User: The target is an SMP-30/Gluconolactonase/LRE-like region domain-containing protein from Mesangiospermae.

Target sequence: MHNPRESSFADDVASDDDGNAYVTDILGNRIWKVSPDGEPLSVIKNATFRQRPGTMDNLIGLNGIVYHPNGYLLVVHTSGGDLFKVDPKTGAVSVVRVRGTLKSGDGLELISPTKLAVAGMPSRLVESSDDWETASVTGRYVGPVHRIGSSATVKDGDVYVNHIVGFGLGKKKTHVLAKAVFAPL

Starting minibinder: VVRHLDPTLEALALRGLFKAAAFEAIIRSGPGRPFTAEEIREIARAAREEYESSDFWVRPDGDDR

The two are predicted to dock like this:
């Protein structure tokens, strides 16, 4: 991937209306802003991203990210299970008050302005009716055994999750792309 | 289920593999800084190589077994 706009991996990052890309640093605590041409522009840092004090709650930090049509980012913190609402222009961060946990949350995909798919163990459906000031985990999808839900997309109205096997890339592997059927909570 | 992937599912597969390759790079010897453009290209290349060398099973019914 040379440029988020010019390669398939541009589709794995959040883009704003001007074509800027926002890429999370999974060691936590930072979001990188990149121009449509792939140039690093700036970094969003905020102490709120590390709002949980425990070492185990910060092993894997900011991960999945989406750009909401109302002009903010939604970002999950994998180890902490938190969802953040981020103003990409100012760097302001607030914590979405989520009923339920998003621990293990990985890739994100907005199904609609009020519904968010969170790939993980398990994958989750998250809904908000107040512009993501609060939200609830309303569905759960465990997925194929011995695999980790890593990314999600919407295809023909359905959520598909990529389930990868193995922690590193190595010998030939069989991954599973499965439609998520969320069991209501 | 067949190995042929439509473009949306191909993009999903590559996105997941890119994230796995980046995570591996961080675990092994992460730089403690943002990846350079060259490093990102190398991660993307590794993800594409894994995609081309792996099987992908598509399960449209959401079976979790």
């Amino acid at each position: 991937m040379h440029n988020p706009r010019e390669s398939s991996f541009a589709d794995d990052v959040a883009s704003d209306d001007d074509g800027n890309a926002y890429v999370t640093d999974i060691l936590g605590n930072r979001i990188w802003k990149v121009s449509p041409d792939g140039e690093p522009l700036s970094v969003i840092k905020n102490a709120t991203f590390r709002q949980r004090p425990g070492t185990m709650d910060n092993l894997i930090g900011l991960n999945g990210i989406v750009y909401h049509p109302n002009g903010y980012l939604l970002v999950v913190h994998t180890s902490g299970g938190d969802l953040f609402k981020v103003d990409p222009k100012t760097g302001a961060v607030s914590v979405v008050r989520v009923r339920g946990t998003l621990k293990s949350g990985d890739g994100l995909e907005l199904i609609s302005p009020t519904k968010l798919a969170v790939a993980g163990m398990p994958s989750r459906l998250v809904e908000s009716s107040d512009d993501w000031e609060t939200a609830s985990v309303t569905g759960r999808y465990v997925g194929p055994v011995h695999r980790i839900g890593s990314s999600a997309t919407v295809k023909d109205g359905d959520v598909y999750v990529n389930h990868i096997v193995g922690f590193g890339l190595g010998k030939k592997k069989t991954h599973v792309l499965a439609k998520a059927v969320f069991a209501p909570l | 289920v067949v190995r042929h992937l439509d473009p949306t599912l191909e993009a999903l597969a590559l996105r997941g593999l890119f994230k796995a390759a980046a995570f591996e790079a961080i675990i092994r010897s992460g730089p403690g800084r943002p990846f350079t453009a060259e490093e990102i290209r190398e991660i993307a290349r590794a993800a594409r190589e894994e995609y081309e060398s792996s099987d992908f099973w598509v399960r449209p019914d959401g079976d979790d077994r």

Advisor: Every structure and binding outcome here is predicted, not measured.

User: Binder L9 touches target K155 and Y160, while binder L12 nestles among target T153, Y160 and L177. Is binding worse or better with L9I+L12Y in the first helix?

Advisor: Predicted to be worse, with no reliable bound structure. Tyrosine may crowd that pocket, though either edit could be responsible.

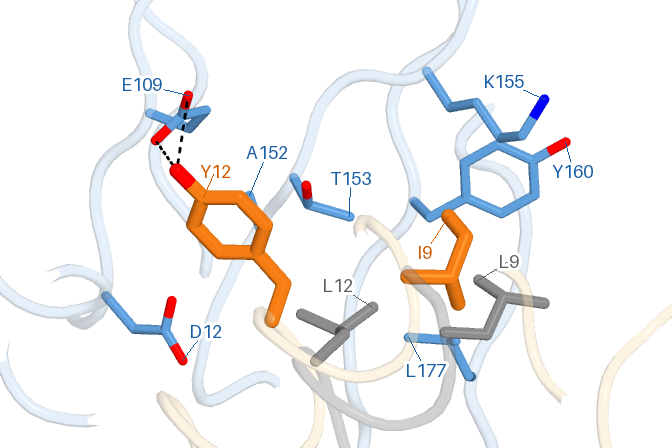
L9I+L12Y, old side chains gray and new orange, with target T153, K155, Y160 and L177 in blue. Dashes in these pictures mark polar contacts in a single prediction; the description keeps to bonds found in a majority of the models.

User: Binder R15 forms salt bridges with target D12 and E109; strand residue F56 rests against target H175 and L177. Does the R15M+F56R variant hold on more tightly?

Advisor: Seemingly not; its predicted grip loosens and its placement becomes uncertain. Removing one charge and putting another beside a leucine may both hurt.

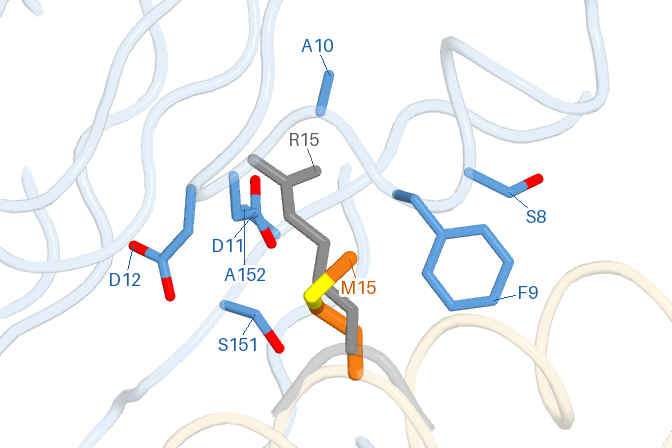
R15M with target D11, D12 and S151.

User: Binder A13 contacts target N162 and L177, D55 pairs with target K172, and D61 grazes target K179. Is binding gained or reduced with A13I+D55A+D61F?

Advisor: Reduced, in the prediction. No dependable pose shows why, but position 13 may lack room for isoleucine.

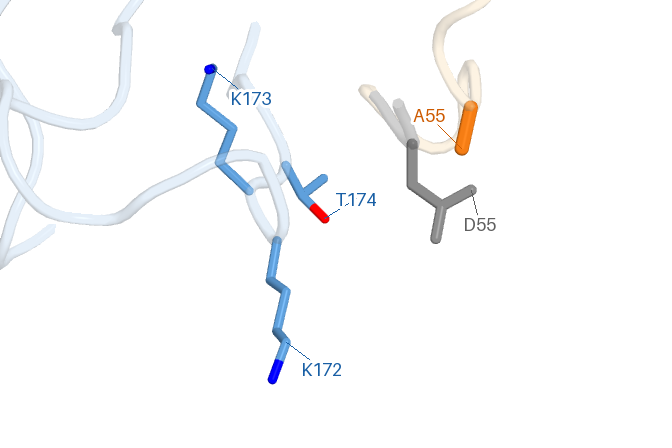
D55A with target K172, K173 and T174.

User: Binder D6 pairs with target K155, A44 touches target F9, and E50 hydrogen-bonds to target H175. Is the binder improved by D6G+A44S+E50V?

Advisor: It appears not; computed binding worsens, without a convincing complex. Losing two acids with polar partners is a plausible cause.

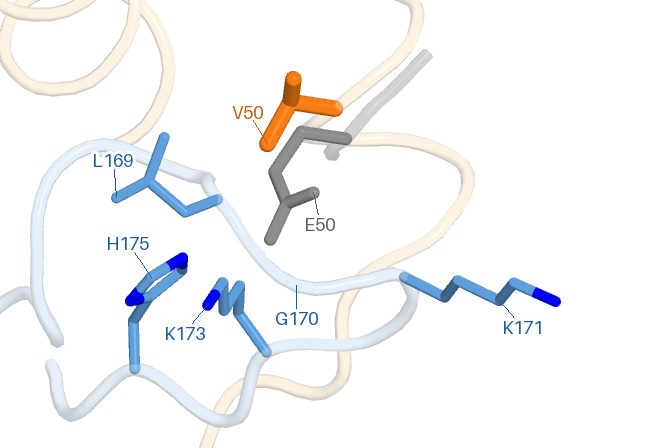
E50V with target K173 and H175.

User: In the binder's second helix A44 meets target F9, while tail residue D63 has no regular partner. With A44P+D63P, would it hold more firmly?

Advisor: No, about as firmly as before, by prediction. P44 keeps that contact and P63 only brushes target V181. The starting design remains the current lead.

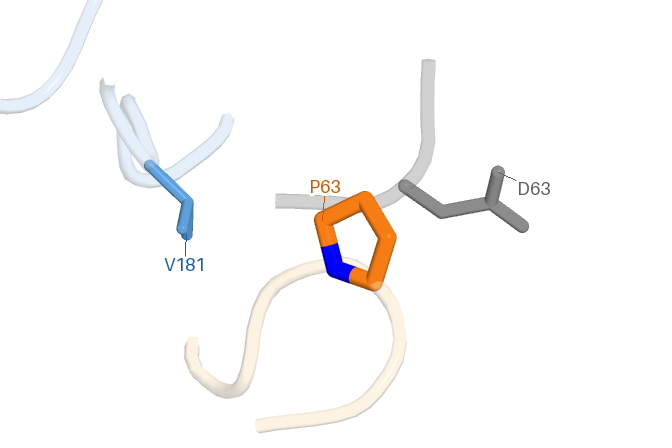
D63P with target V181.

User: Binder I40 makes no lasting target contact; strand residue R59 lies against target V176 and A178. Is binding worse or better with I40L+R59W?

Advisor: Predicted to be far better, making this the current lead. W59 keeps those contacts and the backbone hydrogen bonds, and also reaches target P144. An aromatic ring probably suits this nonpolar patch, although L40, still without a partner, could help indirectly.

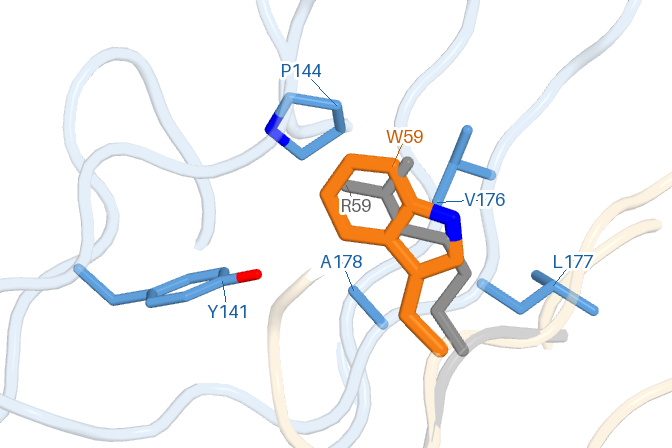
R59W with target P144, V176 and A178.

User: Binder I26 touches the target's own I26 and L27; binder P60 skims target Y160 and K179. Does the I26L+P60M variant hold on more tightly?

Advisor: Seemingly not; its modelled grip loosens greatly. L26 keeps both contacts and M60 meets target Y160, but binder A13, G16 and G62 lose backbone hydrogen bonds. Proline's rigidity may have helped position the binder.

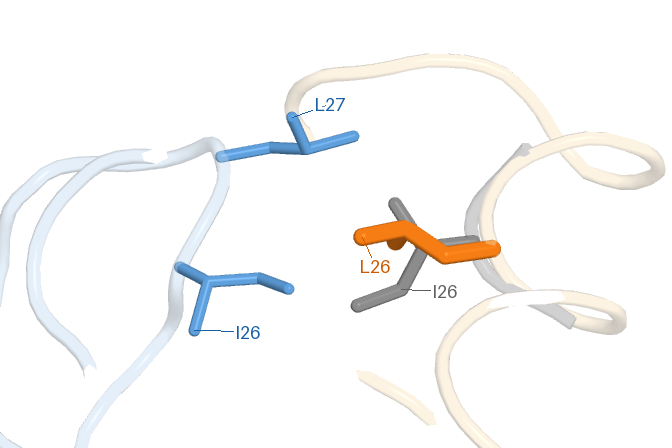
Binder I26L with target I26 and L27.

User: In the binder's first helix, E24 lies against target F167, and I26 against target I26 and L27. Is binding gained or reduced with E24L+I26S?

Advisor: Gained, by prediction, and both edits carry forward. L24 still meets target F167, while S26 retains only target L27. Leucine likely suits the aromatic ring better than a charged glutamate, but neither edit is tested alone.

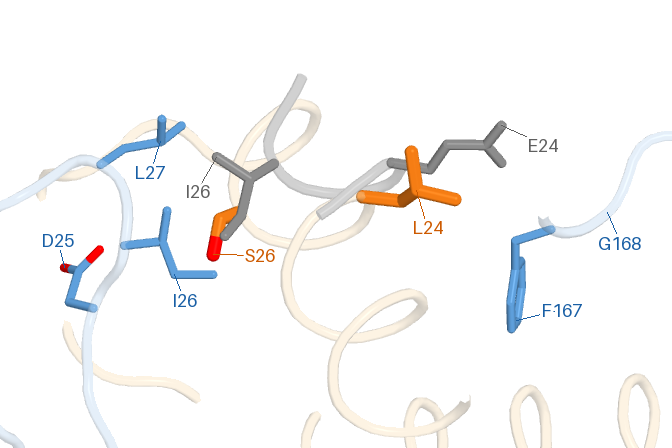
E24L+I26S with target I26, L27 and F167.

User: Binder L9 touches target K155 and Y160, F56 touches target H175 and L177, and loop residue F35 has no stable partner. Does L9I+F35Y+F56Q improve the binder?

Advisor: It appears not; predicted binding worsens sharply. I9 adds target L177, but Q56 scarcely reaches its partners, and binder D6 loses its salt bridge. Poorer hydrophobic packing along the strand may contribute.

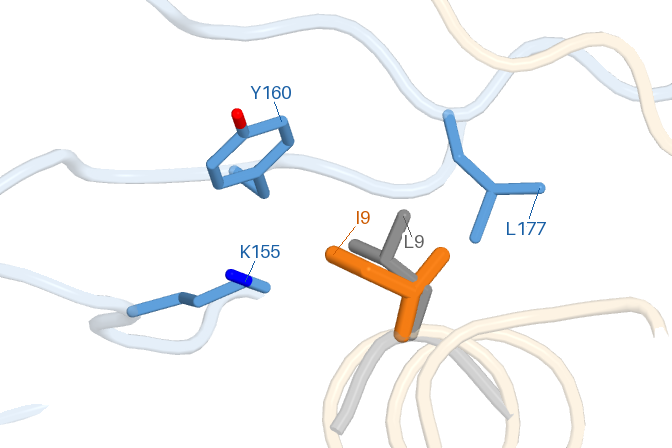
L9I with target K155, Y160 and L177.

User: Binder R15 pairs with target E109; E50 now engages target F167, G168 and K173. With R15K+E50I, would the binder hold more firmly?

Advisor: No, less firmly, as modelled. K15 keeps a hydrogen bond to the target's A152 backbone, but neither new residue forms a salt bridge, and I50 merely grazes target G168. Binder L17, A21 and L24 also leave target F167, which may explain the drop.

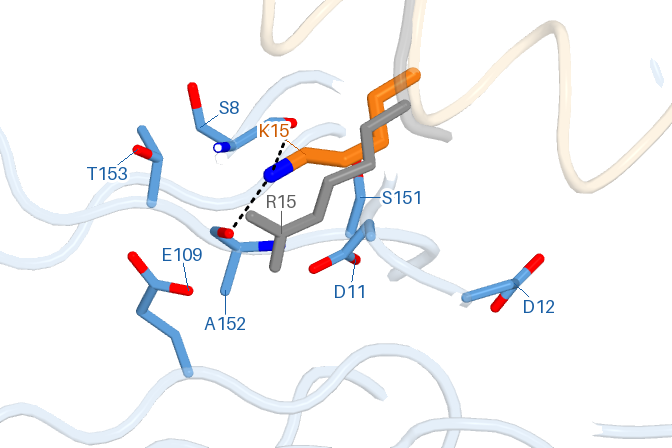
R15K with target D11, E109 and A152.

User: Binder A13 contacts target N162 and L177, R15 contacts target D11, D12, E109 and A152, and A37 has no consistent partner. Is binding worse or better with A13N+R15Y+A37S?

Advisor: Predicted to be far worse, with no trustworthy pose. Tyrosine probably cannot replace a positive charge among acids, and asparagine may crowd position 13.

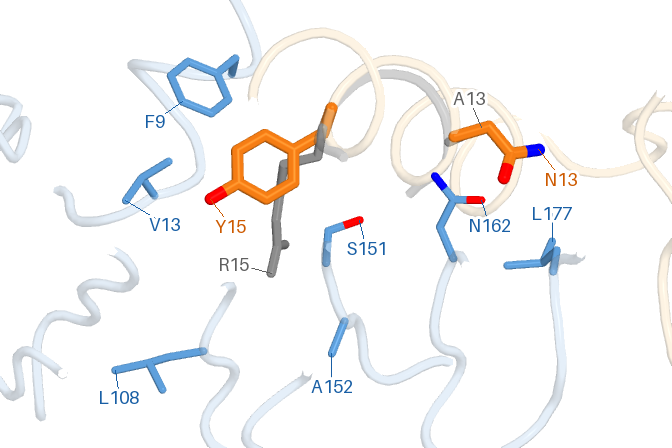
A13N+R15Y with target A152, N162 and L177.

User: Binder F18 touches target F9 and D12. Strand residues D55 and W57 touch target T174, and D55 pairs with target K172. Does the F18H+D55N+W57E variant hold on more tightly?

Advisor: Seemingly yes, by prediction, and it becomes the current lead. H18 contacts target D11, including a backbone hydrogen bond. N55 and E57 preserve the strand's backbone bonds, though the salt bridge goes. These two positions probably work mainly through their backbone; no single edit can be credited.

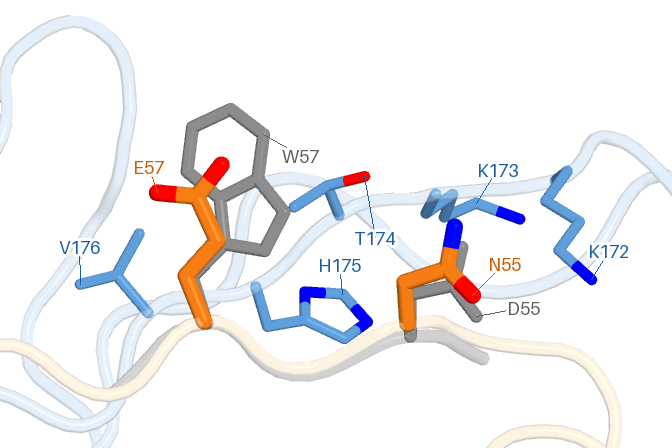
D55N+W57E with target K172, T174 and H175.

User: Binder P31 touches target L27, N55 runs along target K173 to H175, and G62 makes a backbone hydrogen bond to target Y141. Is binding gained or reduced with P31Q+N55L+G62V?

Advisor: Reduced, as computed. L55 keeps the strand pairing, but Q31 hardly reaches target L27 and V62 loses its contact. The loops may depend on shapes that proline and glycine allow.

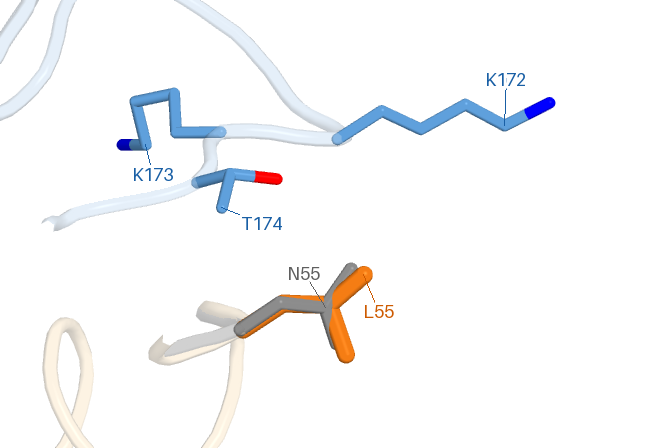
N55L with target K172, K173 and T174.

User: Binder A46 and E50 touch target F167, E50 also bonds to target G168 and K173, and D63 lacks a fixed partner. Is the binder improved by A46Y+E50F+D63I?

Advisor: It appears not; predicted binding worsens. F50 shifts to target L169 and G170, while Y46 and I63 find no lasting contact. Binder L17, A20 and A21 lose target F167, suggesting that the large rings disturb its seat between the helices.

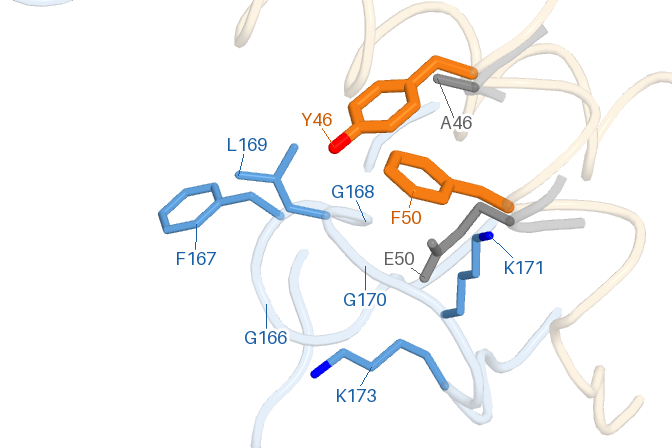
A46Y+E50F with target F167, L169, G170 and K173.

User: Binder I27 brushes target L27, W59 covers target P144, V176 and A178, and P60 skims target Y160. With I27L+W59R+P60D, would the binder hold more firmly?

Advisor: No, it is expected to hold less firmly. Binder L27 settles against target L27 and D60 hydrogen-bonds to target Y160, but R59 misses target P144. That supports a role for tryptophan without isolating it.

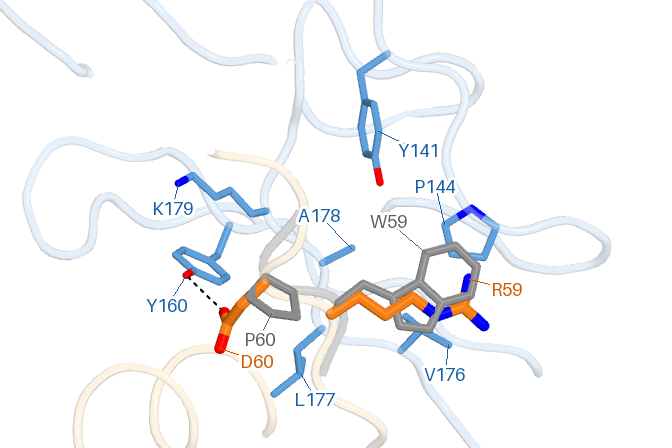
W59R+P60D with target P144, Y160 and V176.

User: In the binder's first helix, L14 grazes target D11, and L17 touches target F167 and H175. Is binding worse or better with L14P+L17F?

Advisor: Far worse, by prediction, and the bound arrangement is unresolved. Proline likely disrupts the helix, and phenylalanine may add crowding.

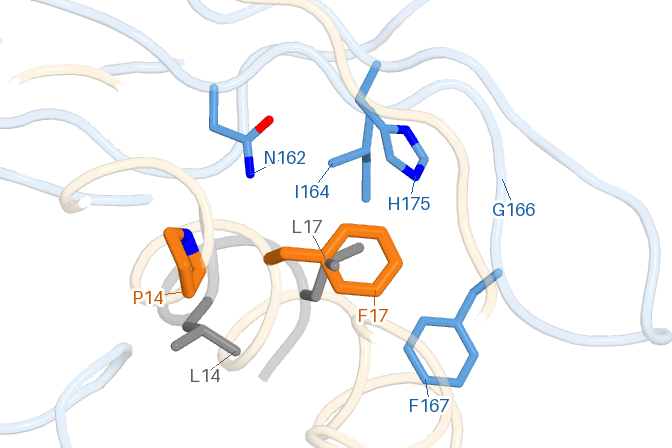
L14P+L17F laid onto the earlier design's pose, with target I164, F167 and H175.

User: Binder L9 touches target K155 and Y160, and L24 touches target F167. Does the L9W+L24Y variant hold on more tightly?

Advisor: Seemingly not; its predicted grip loosens greatly. W9 trades target K155 for L177, Y24 stays on target F167, and binder L5 and K19 lose contacts. The added bulk may unseat the helix.

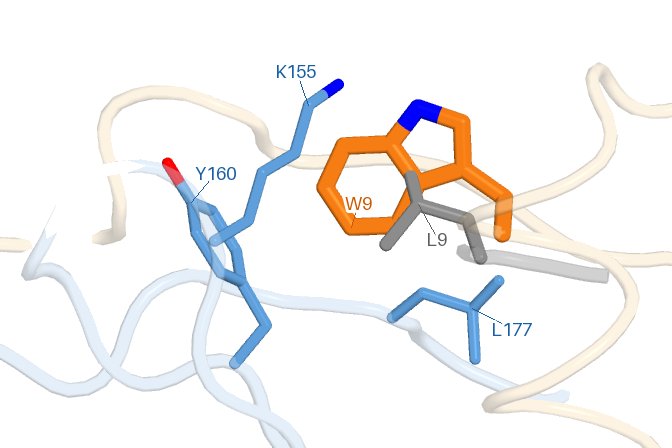
L9W with target K155, Y160 and L177.

User: Which design is best overall?

Advisor: The one carrying F18H+E24L+I26S+I40L+D55N+W57E+R59W, predicted to bind far better than the start, with a confidently modelled interface.

Its sequence: VVRHLDPTLEALALRGLHKAAAFLASIRSGPGRPFTAEELREIARAAREEYESSNFEVWPDGDDR

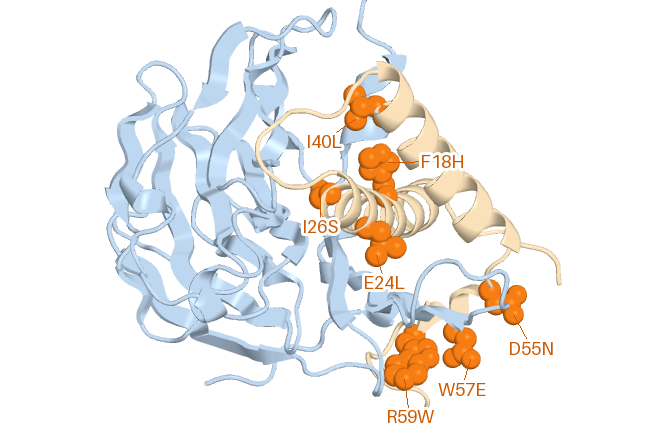
The final complex, target pale blue and binder pale orange, with side chains that differ from the start as orange spheres.

User: What does this target want from a binder?

Advisor: Edits come in groups, so individual preferences are inferred. The predictions favor an unbroken first helix, with binder L9 and L12 against target Y160 and a small A13. They favor positive binder R15 and K19 at the acidic patch of target D11, D12 and D106.

Target F167 seems best cradled by modest nonpolar side chains, binder L17, A20, A21, L24 and A46, with E50 securing target G168 and K173. The binder's strand pairs through its backbone with target K173 to K179, tolerating polar residues at 55 and 57 but favoring aromatic F56 and W59.

The predictions argue against large rings at binder positions 9, 12, 17, 24, 46 and 50, proline at 14, replacing R15 or E50, and giving up P60 or G62.